A helical minibinder against the ferric uptake regulation protein

The binder covered a largely helical surface of the ferric uptake regulation protein from Pseudomonadota. On this surface, leucine and tyrosine side chains lay among glutamates and arginines, bordered by a glycine-containing loop and a short strand. Both the complexes and the binding outcomes described here were computed rather than measured.

Target sequence: MSESQALQSMGLKATYPRLKILEIFQRPDAGHLSAEDVYRILLNENTEIGLATVYRVLTQFEEAGILTKHQFDNGRAVYEIDDGSHHDHLVCSVCKTVVEFVDEAIEERQHIIAQKYDFVLESHALVLYGICSQCAKKIR

Starting binder, 90 residues: SMRERMEEFIRRAFEKLRRDYPFEAEVIKRIFREPVNKGGLSPRQKRFYVQEFKELMELFGVPGVELLDEILEDPEAVEEFLRVLKEYLN

Predicted starting complex, target first:
Amino acid sequence: MSESQALQSMGLKATYPRLKILEIFQRPDAGHLSAEDVYRILLNENTEIGLATVYRVLTQFEEAGILTKHQFDNGRAVYEIDDGSHHDHLVCSVCKTVVEFVDEAIEERQHIIAQKYDFVLESHALVLYGICSQCAKKIR
Amino acid sequence: SMRERMEEFIRRAFEKLRRDYPFEAEVIKRIFREPVNKGGLSPRQKRFYVQEFKELMELFGVPGVELLDEILEDPEAVEEFLRVLKEYLN
């Protein structure tokens, strides 16, 4: 499916900035990107798309369900393609690398807790902050 | 004077951004510091950055952006705004 067809299927008109930014997120190595990350990729590729336009497109893509936004406790927001799968995140407090994970035991314990307090569990978000192995070697 | 209006607008804009959007305020400072310090911008590029600054201020709810419409009508005002912005960011 082309970028234009993907946007149209989500109720968005295809504009040059939308097509370009969607293409960036569809790259195999995209991962999690902030607005600044997207803007700097566009600059490096000599694309005249401003930072304000990047923020607007990211918001539009989140609202349309094309991207998922993750807001971390330092105020940093990153985005990734919403493929319908659920992940939790590990974040390095030093280098800010993000590692995706899903752990069946953690998922089960969340449902048990919801039942204990008579909640109908609708969703969750789990972020673990720590120090990655590379950064841990440097602080020794 | 026009320069004084520019200085006051920039100061108030970043005071609001720092209060309400502290992470984005630093991103915006970093993004604009690079081109204003590098120099060598064409008149078209200068207008682009002033227009982008206006659009960011609008996005983040900074009042008084109509000053930037006035600035964008005058190439000399565009030059002066970028000089004032450079002084603020450095």

The binder's second and third helices formed the interface. Its Ile31, Leu56, Leu59 and Phe60 covered the patch around target Leu51 and Tyr55, while its Arg30, Glu34, Arg44 and Glu55 formed salt bridges. Each design was made from, and compared with, the best one so far, called the template.

The first design, R30Y, replaced a binder arginine that paired with target Glu36 but lay near the like charge of target Arg40. The result was a large loss of predicted affinity. No reliable binding mode emerged, and a bulky aromatic ring may simply have suited this charged spot poorly.

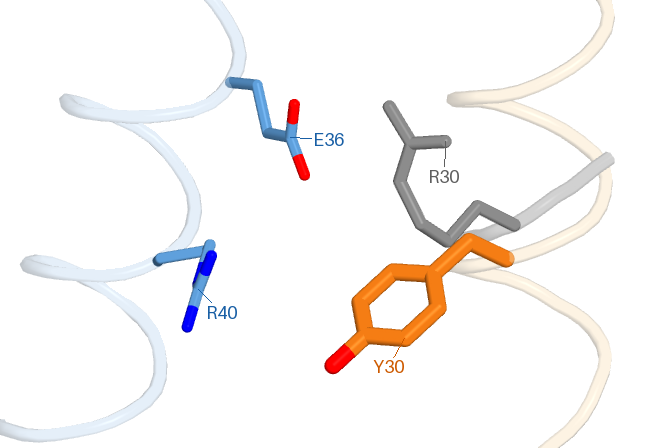
R30Y beside target Glu36 and Arg40, with the old side chain gray, the new one orange and target residues blue. In every panel, a dashed line is a polar contact in that particular model; the discussion ignores those that don't recur across predictions.

E34L put leucine in place of the binder glutamate that paired with target Arg40. This binder was expected to bind far less avidly than the template. Its position on the target was uncertain, but the likely cost was the salt bridge, which leucine cannot form.

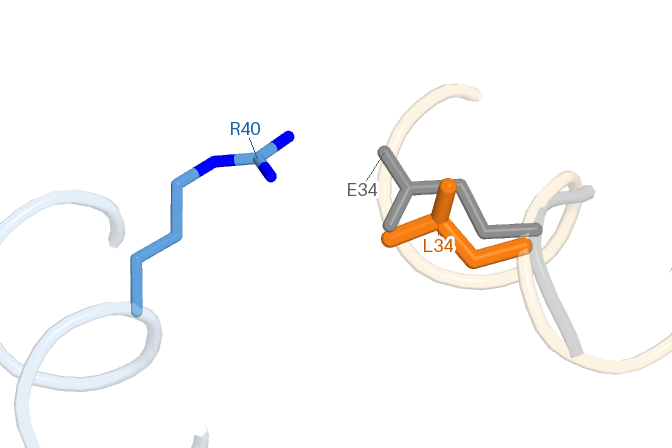
E34L beside target Arg40.

R18K/F23A changed binder Arg18, which had no stable target contact, and Phe23, which rested on target Gly75 and Arg76. The pair shifted predicted binding very unfavorably. The complex could not be modeled with confidence. Loss of the ring seemed the likelier cause, although the mutations were not separated.

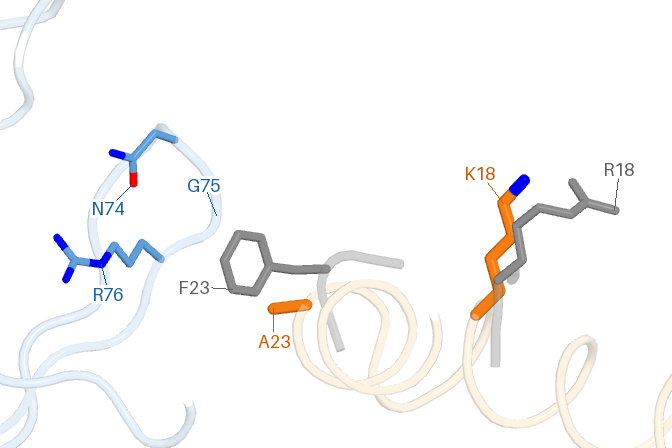
R18K/F23A with target Asn74, Gly75 and Arg76.

F23R/L59Y exchanged the same ring for arginine and enlarged binder Leu59, which lay against target Tyr55. The variant was predicted to engage the target far less strongly than the template did. With no dependable pose, the lost ring could not be distinguished from possible crowding by the new tyrosine.

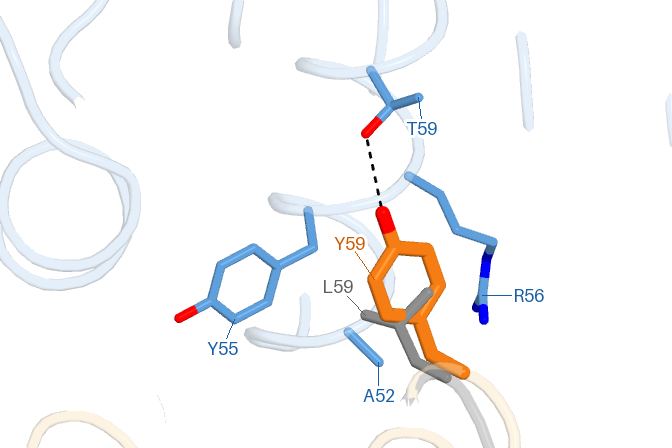
L59Y with target Ala52, Tyr55, Arg56 and Thr59.

V27E/I31V altered binder Val27, which touched target Glu36, and binder Ile31, which touched target Glu36, Tyr39 and Leu51. Predicted affinity showed a large gain, and this design became the template. Binder Glu27 hydrogen-bonded to target Ser34, Tyr55 and the backbone of Glu36, while the smaller Val31 kept the isoleucine's partners. Binder Arg30 also settled against target Glu36, and binder Glu52 gained a hydrogen bond to the backbone of target Ala52. The new bonds plausibly outweighed repulsion between Glu27 and target Glu36, but neither mutation was tested alone.

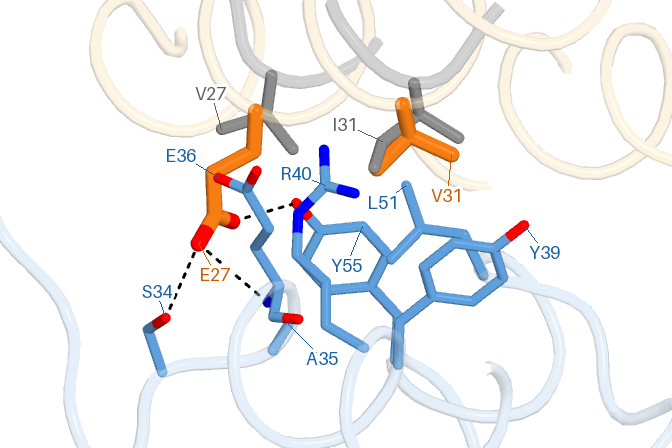
V27E/I31V with target Ser34, Glu36, Tyr39, Leu51 and Tyr55.

V31E/R44N placed a charge where binder Val31 met target Glu36, Tyr39 and Leu51, and removed the arginine paired with target Glu48. This binder was expected to bind much less avidly than the template. No credible complex was obtained. A carboxylate pressed between nonpolar groups and another acid would probably be costly, though the second mutation may have contributed.

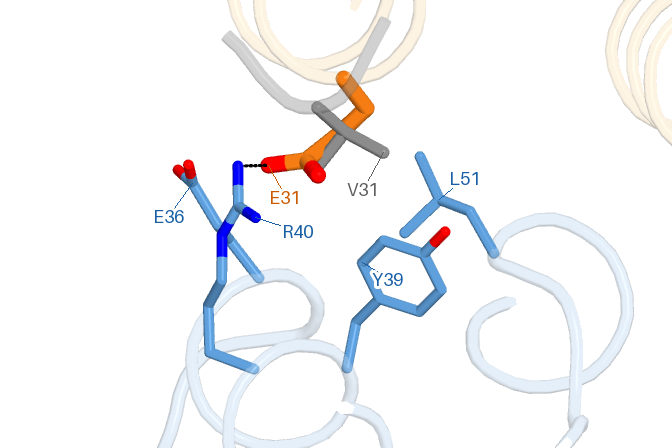
V31E with target Glu36, Tyr39, Arg40 and Leu51.

F23G removed the binder ring that now lay on target Ser34, Gly75 and Arg76. In the template, it moved computed binding sharply for the worse. The glycine only grazed target Gly75, and binder Glu27 and Glu52 lost their hydrogen bonds to the target backbone at Glu36 and Ala52, respectively. The ring thus appeared to steady the wider interface, although glycine may also have loosened the helix.

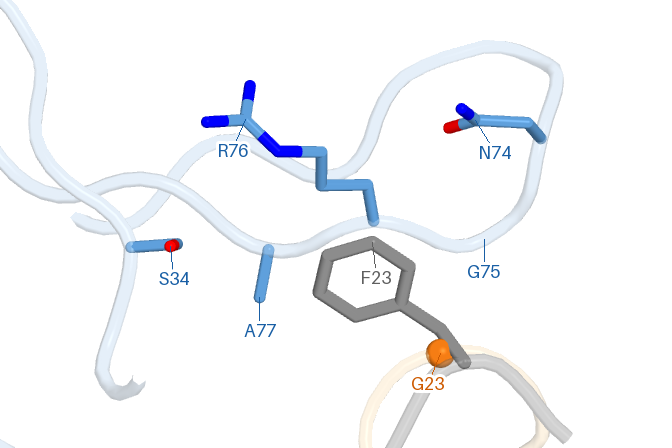
F23G with target Ser34, Gly75 and Arg76.

F23K/E55Y replaced that ring along with binder Glu55, the partner of target Arg56. Modeled engagement was far weaker than the template's. The binder adopted a different pose, in which the lysine found no lasting contact and the new tyrosine touched and hydrogen-bonded to target Thr15. That contact apparently could not make up for those surrendered.

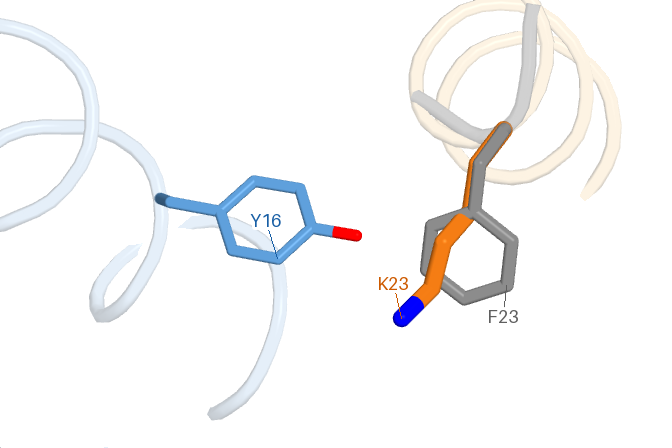
F23K near target Tyr16, with the old binder laid onto the new pose.

E52S/E55V removed two binder acids: Glu52, which lay on target Gly50 and hydrogen-bonded to the backbone of Leu51 and Ala52, and Glu55, which paired with target Arg56. Predicted affinity fell steeply. The pose was unresolved, but serine was probably too short to reach the same backbone groups, and valine offered no charge.

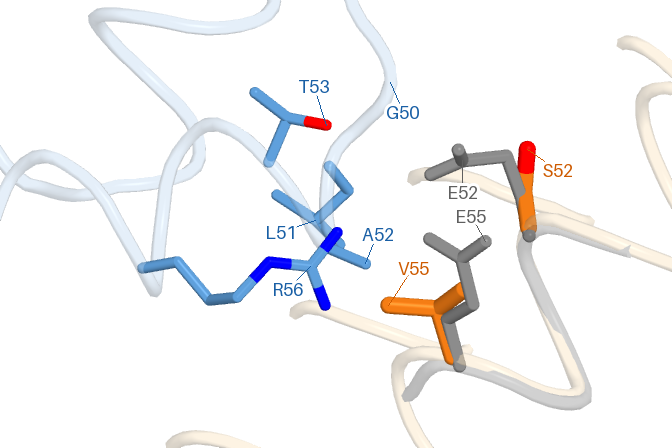
E52S/E55V laid onto the earlier pose, with target Gly50, Leu51, Ala52 and Arg56.

E24Y/E27R changed binder Glu24, which leaned on target Tyr55, and reversed the charge of binder Glu27, which bonded to target Ser34, Glu36 and Tyr55. The binder was expected to hold the target far less avidly than the template. No trustworthy placement was found. Arginine cannot accept hydrogen bonds as a carboxylate does, which may explain part of the loss.

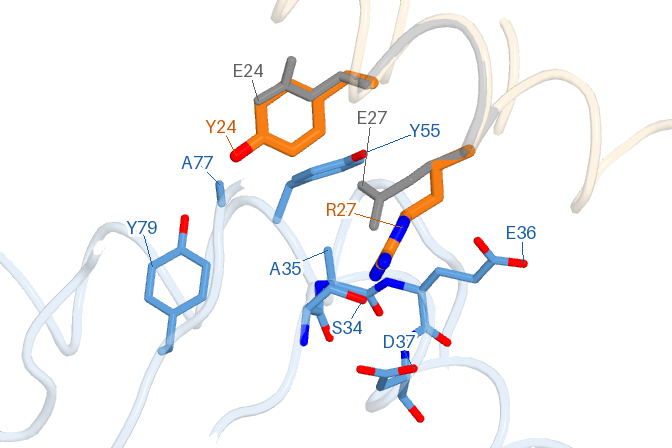
E24Y/E27R laid onto the earlier pose, with target Ser34, Glu36 and Tyr55.

E27F/F48H replaced the same hydrogen-bonding glutamate and binder Phe48, which brushed target Gly50. Together they shifted predicted binding unfavorably. Binder Phe27 lay against target Glu36, Tyr39 and Leu51, His48 made no stable contact, and binder Arg30 and Val31 lost their packing against target Glu36. Nonpolar contact seemed only a partial substitute for the hydrogen bonds.

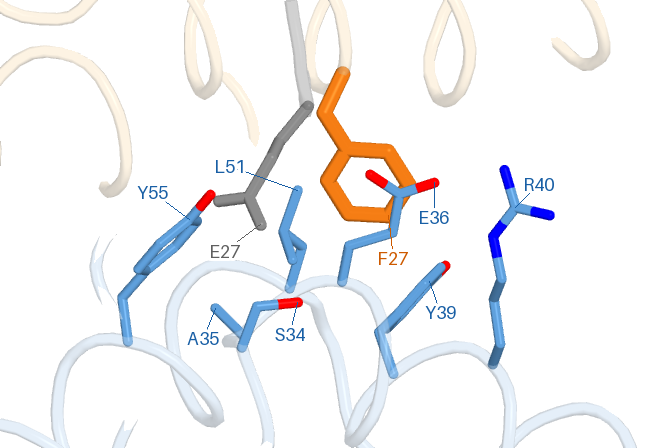
E27F with target Ser34, Glu36, Tyr39, Leu51 and Tyr55.

F23A/V31I removed the ring from target Ser34, Gly75 and Arg76 and restored isoleucine beside target Glu36, Tyr39 and Leu51. In the prediction, the variant engaged the target much less strongly than the template did. Binder Ile31 kept the valine's partners, but Ala23 reached only target Arg76, and binder Glu27 lost its bonds to target Ser34 and the Glu36 backbone. A new salt bridge from binder Glu24 to target Lys69 did not compensate. The resemblance to F23G suggested that the missing ring mattered.

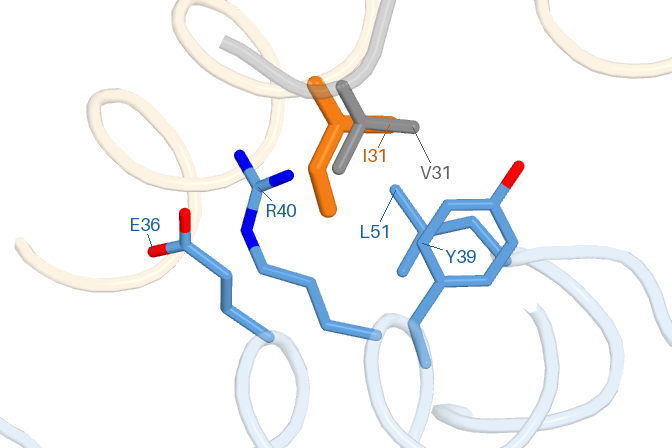
V31I with target Glu36, Tyr39, Arg40 and Leu51.

E52D shortened the binder acid that met target Gly50 and the backbone of Leu51 and Ala52. It gave a gain in predicted affinity and was carried forward in the template. Asp52 kept those interactions and added packing against target Leu51, while binder Phe48 closed onto target Gly50. Backbone amides at the start of a helix are good partners for a carboxylate, and the shorter side chain probably satisfied them while drawing the surfaces together.

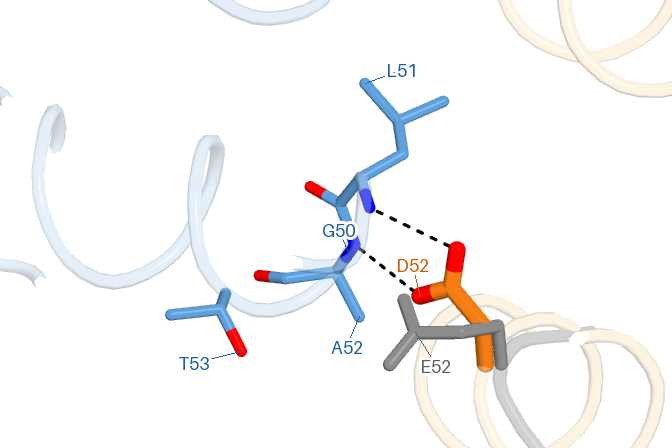
E52D with target Gly50, Leu51, Ala52 and Thr53.

F23R/R30E replaced the binder ring, now on target Gly75, Arg76 and Ala77, and the arginine paired with target Glu36. This binder was expected to bind less avidly than the template. Its Arg23 touched target Gln71 and Gly75, and its Glu30 made a backbone-mediated hydrogen bond with target Arg40. These contacts may have softened the loss, though they did not fully explain why earlier mutations at these positions cost more.

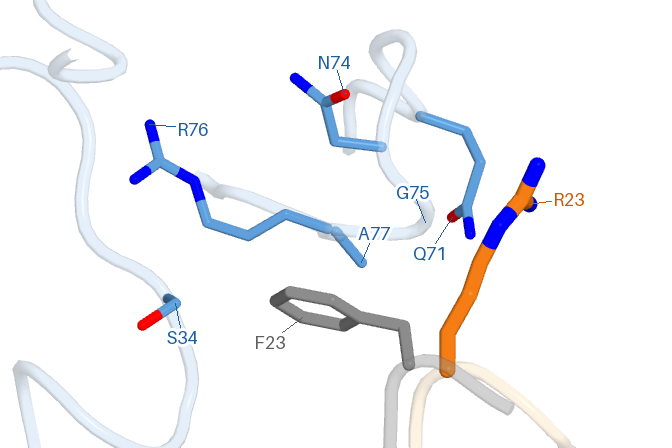
F23R with target Gln71, Gly75, Arg76 and Ala77.

R44S/V65E removed the binder's salt bridge to target Glu48 and changed its Val65, a fourth-helix residue without a regular target partner. The pair left predicted binding about where it was, and the template was retained. Neither new residue held a contact with the target, suggesting that this salt bridge contributed little and that V31E was the likelier burden in V31E/R44N.

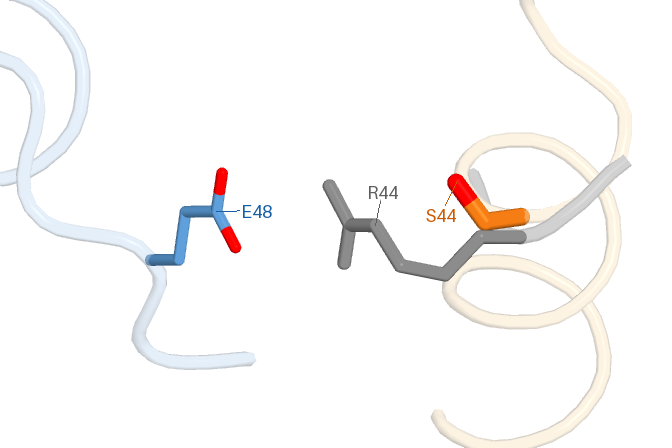
R44S beside target Glu48.

F23L/F60D changed two binder rings, Phe23 on the target strand and Phe60 against target Tyr55. The variant was modeled as engaging far less strongly than the template. No well-defined complex resulted. Leucine may have covered the strand poorly, and aspartate would be an unfavorable partner for an aromatic face, but their effects could not be separated.

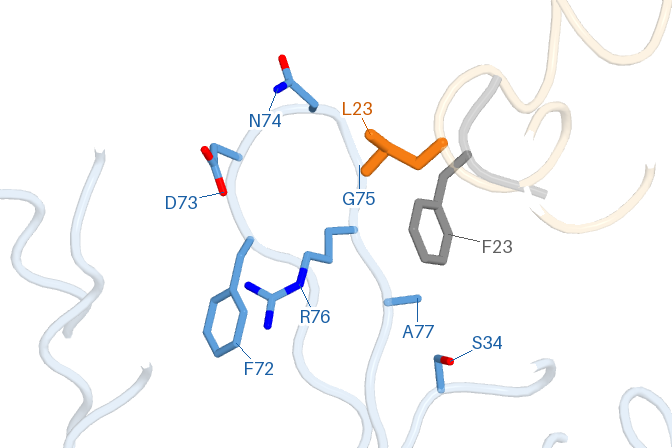
F23L laid onto the earlier pose, with target Gly75, Arg76 and Ala77.

I28R introduced a long, charged side chain where binder Ile28 lightly touched target Leu51 and Tyr55. A large loss of predicted affinity followed. The arginine formed a salt bridge with target Glu36 and a hydrogen bond with target Tyr55, and some packing was gained elsewhere. However, binder Phe23 left target Arg76, binder Glu24 left target Tyr55, and binder Glu27 lost its backbone bond and approached the like charge of target Asp37. The arginine apparently made its contacts at the expense of a better arrangement.

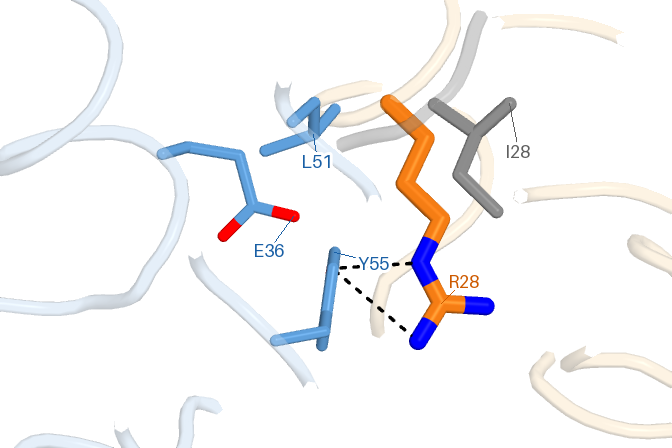
I28R with target Glu36, Leu51 and Tyr55.

The best design overall was V27E/I31V/E52D, which had a confidently modeled interface and was predicted to bind far better than the starting binder.

Final sequence: SMRERMEEFIRRAFEKLRRDYPFEAEEIKRVFREPVNKGGLSPRQKRFYVQDFKELMELFGVPGVELLDEILEDPEAVEEFLRVLKEYLN

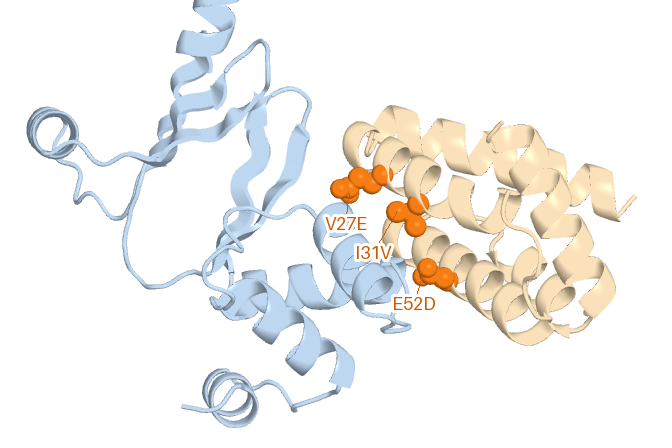
The final complex, with the target pale blue, the binder pale orange and the V27E/I31V/E52D side chains as orange spheres.

The predictions favored a nonpolar center flanked by well-placed carboxylates. In the best binder, Val31, Leu56, Leu59 and Phe60 covered the patch formed by target Tyr39, Leu51 and Tyr55. A glutamate at binder position 27 bonded to target Ser34, Tyr55 and the Glu36 backbone, and an aspartate at binder position 52 met the backbone of target Leu51 and Ala52. Phenylalanine at binder position 23 covered the target strand, and every design lacking it fared worse. The predictions also favored keeping binder Arg30, Glu34 and, less certainly, Glu55 opposite target Glu36, Arg40 and Arg56, whereas binder Arg44 appeared dispensable. They disfavored arginine at binder position 28 and, on the evidence of paired mutations only, acids at positions 31 and 60 and aromatic or basic residues at position 27.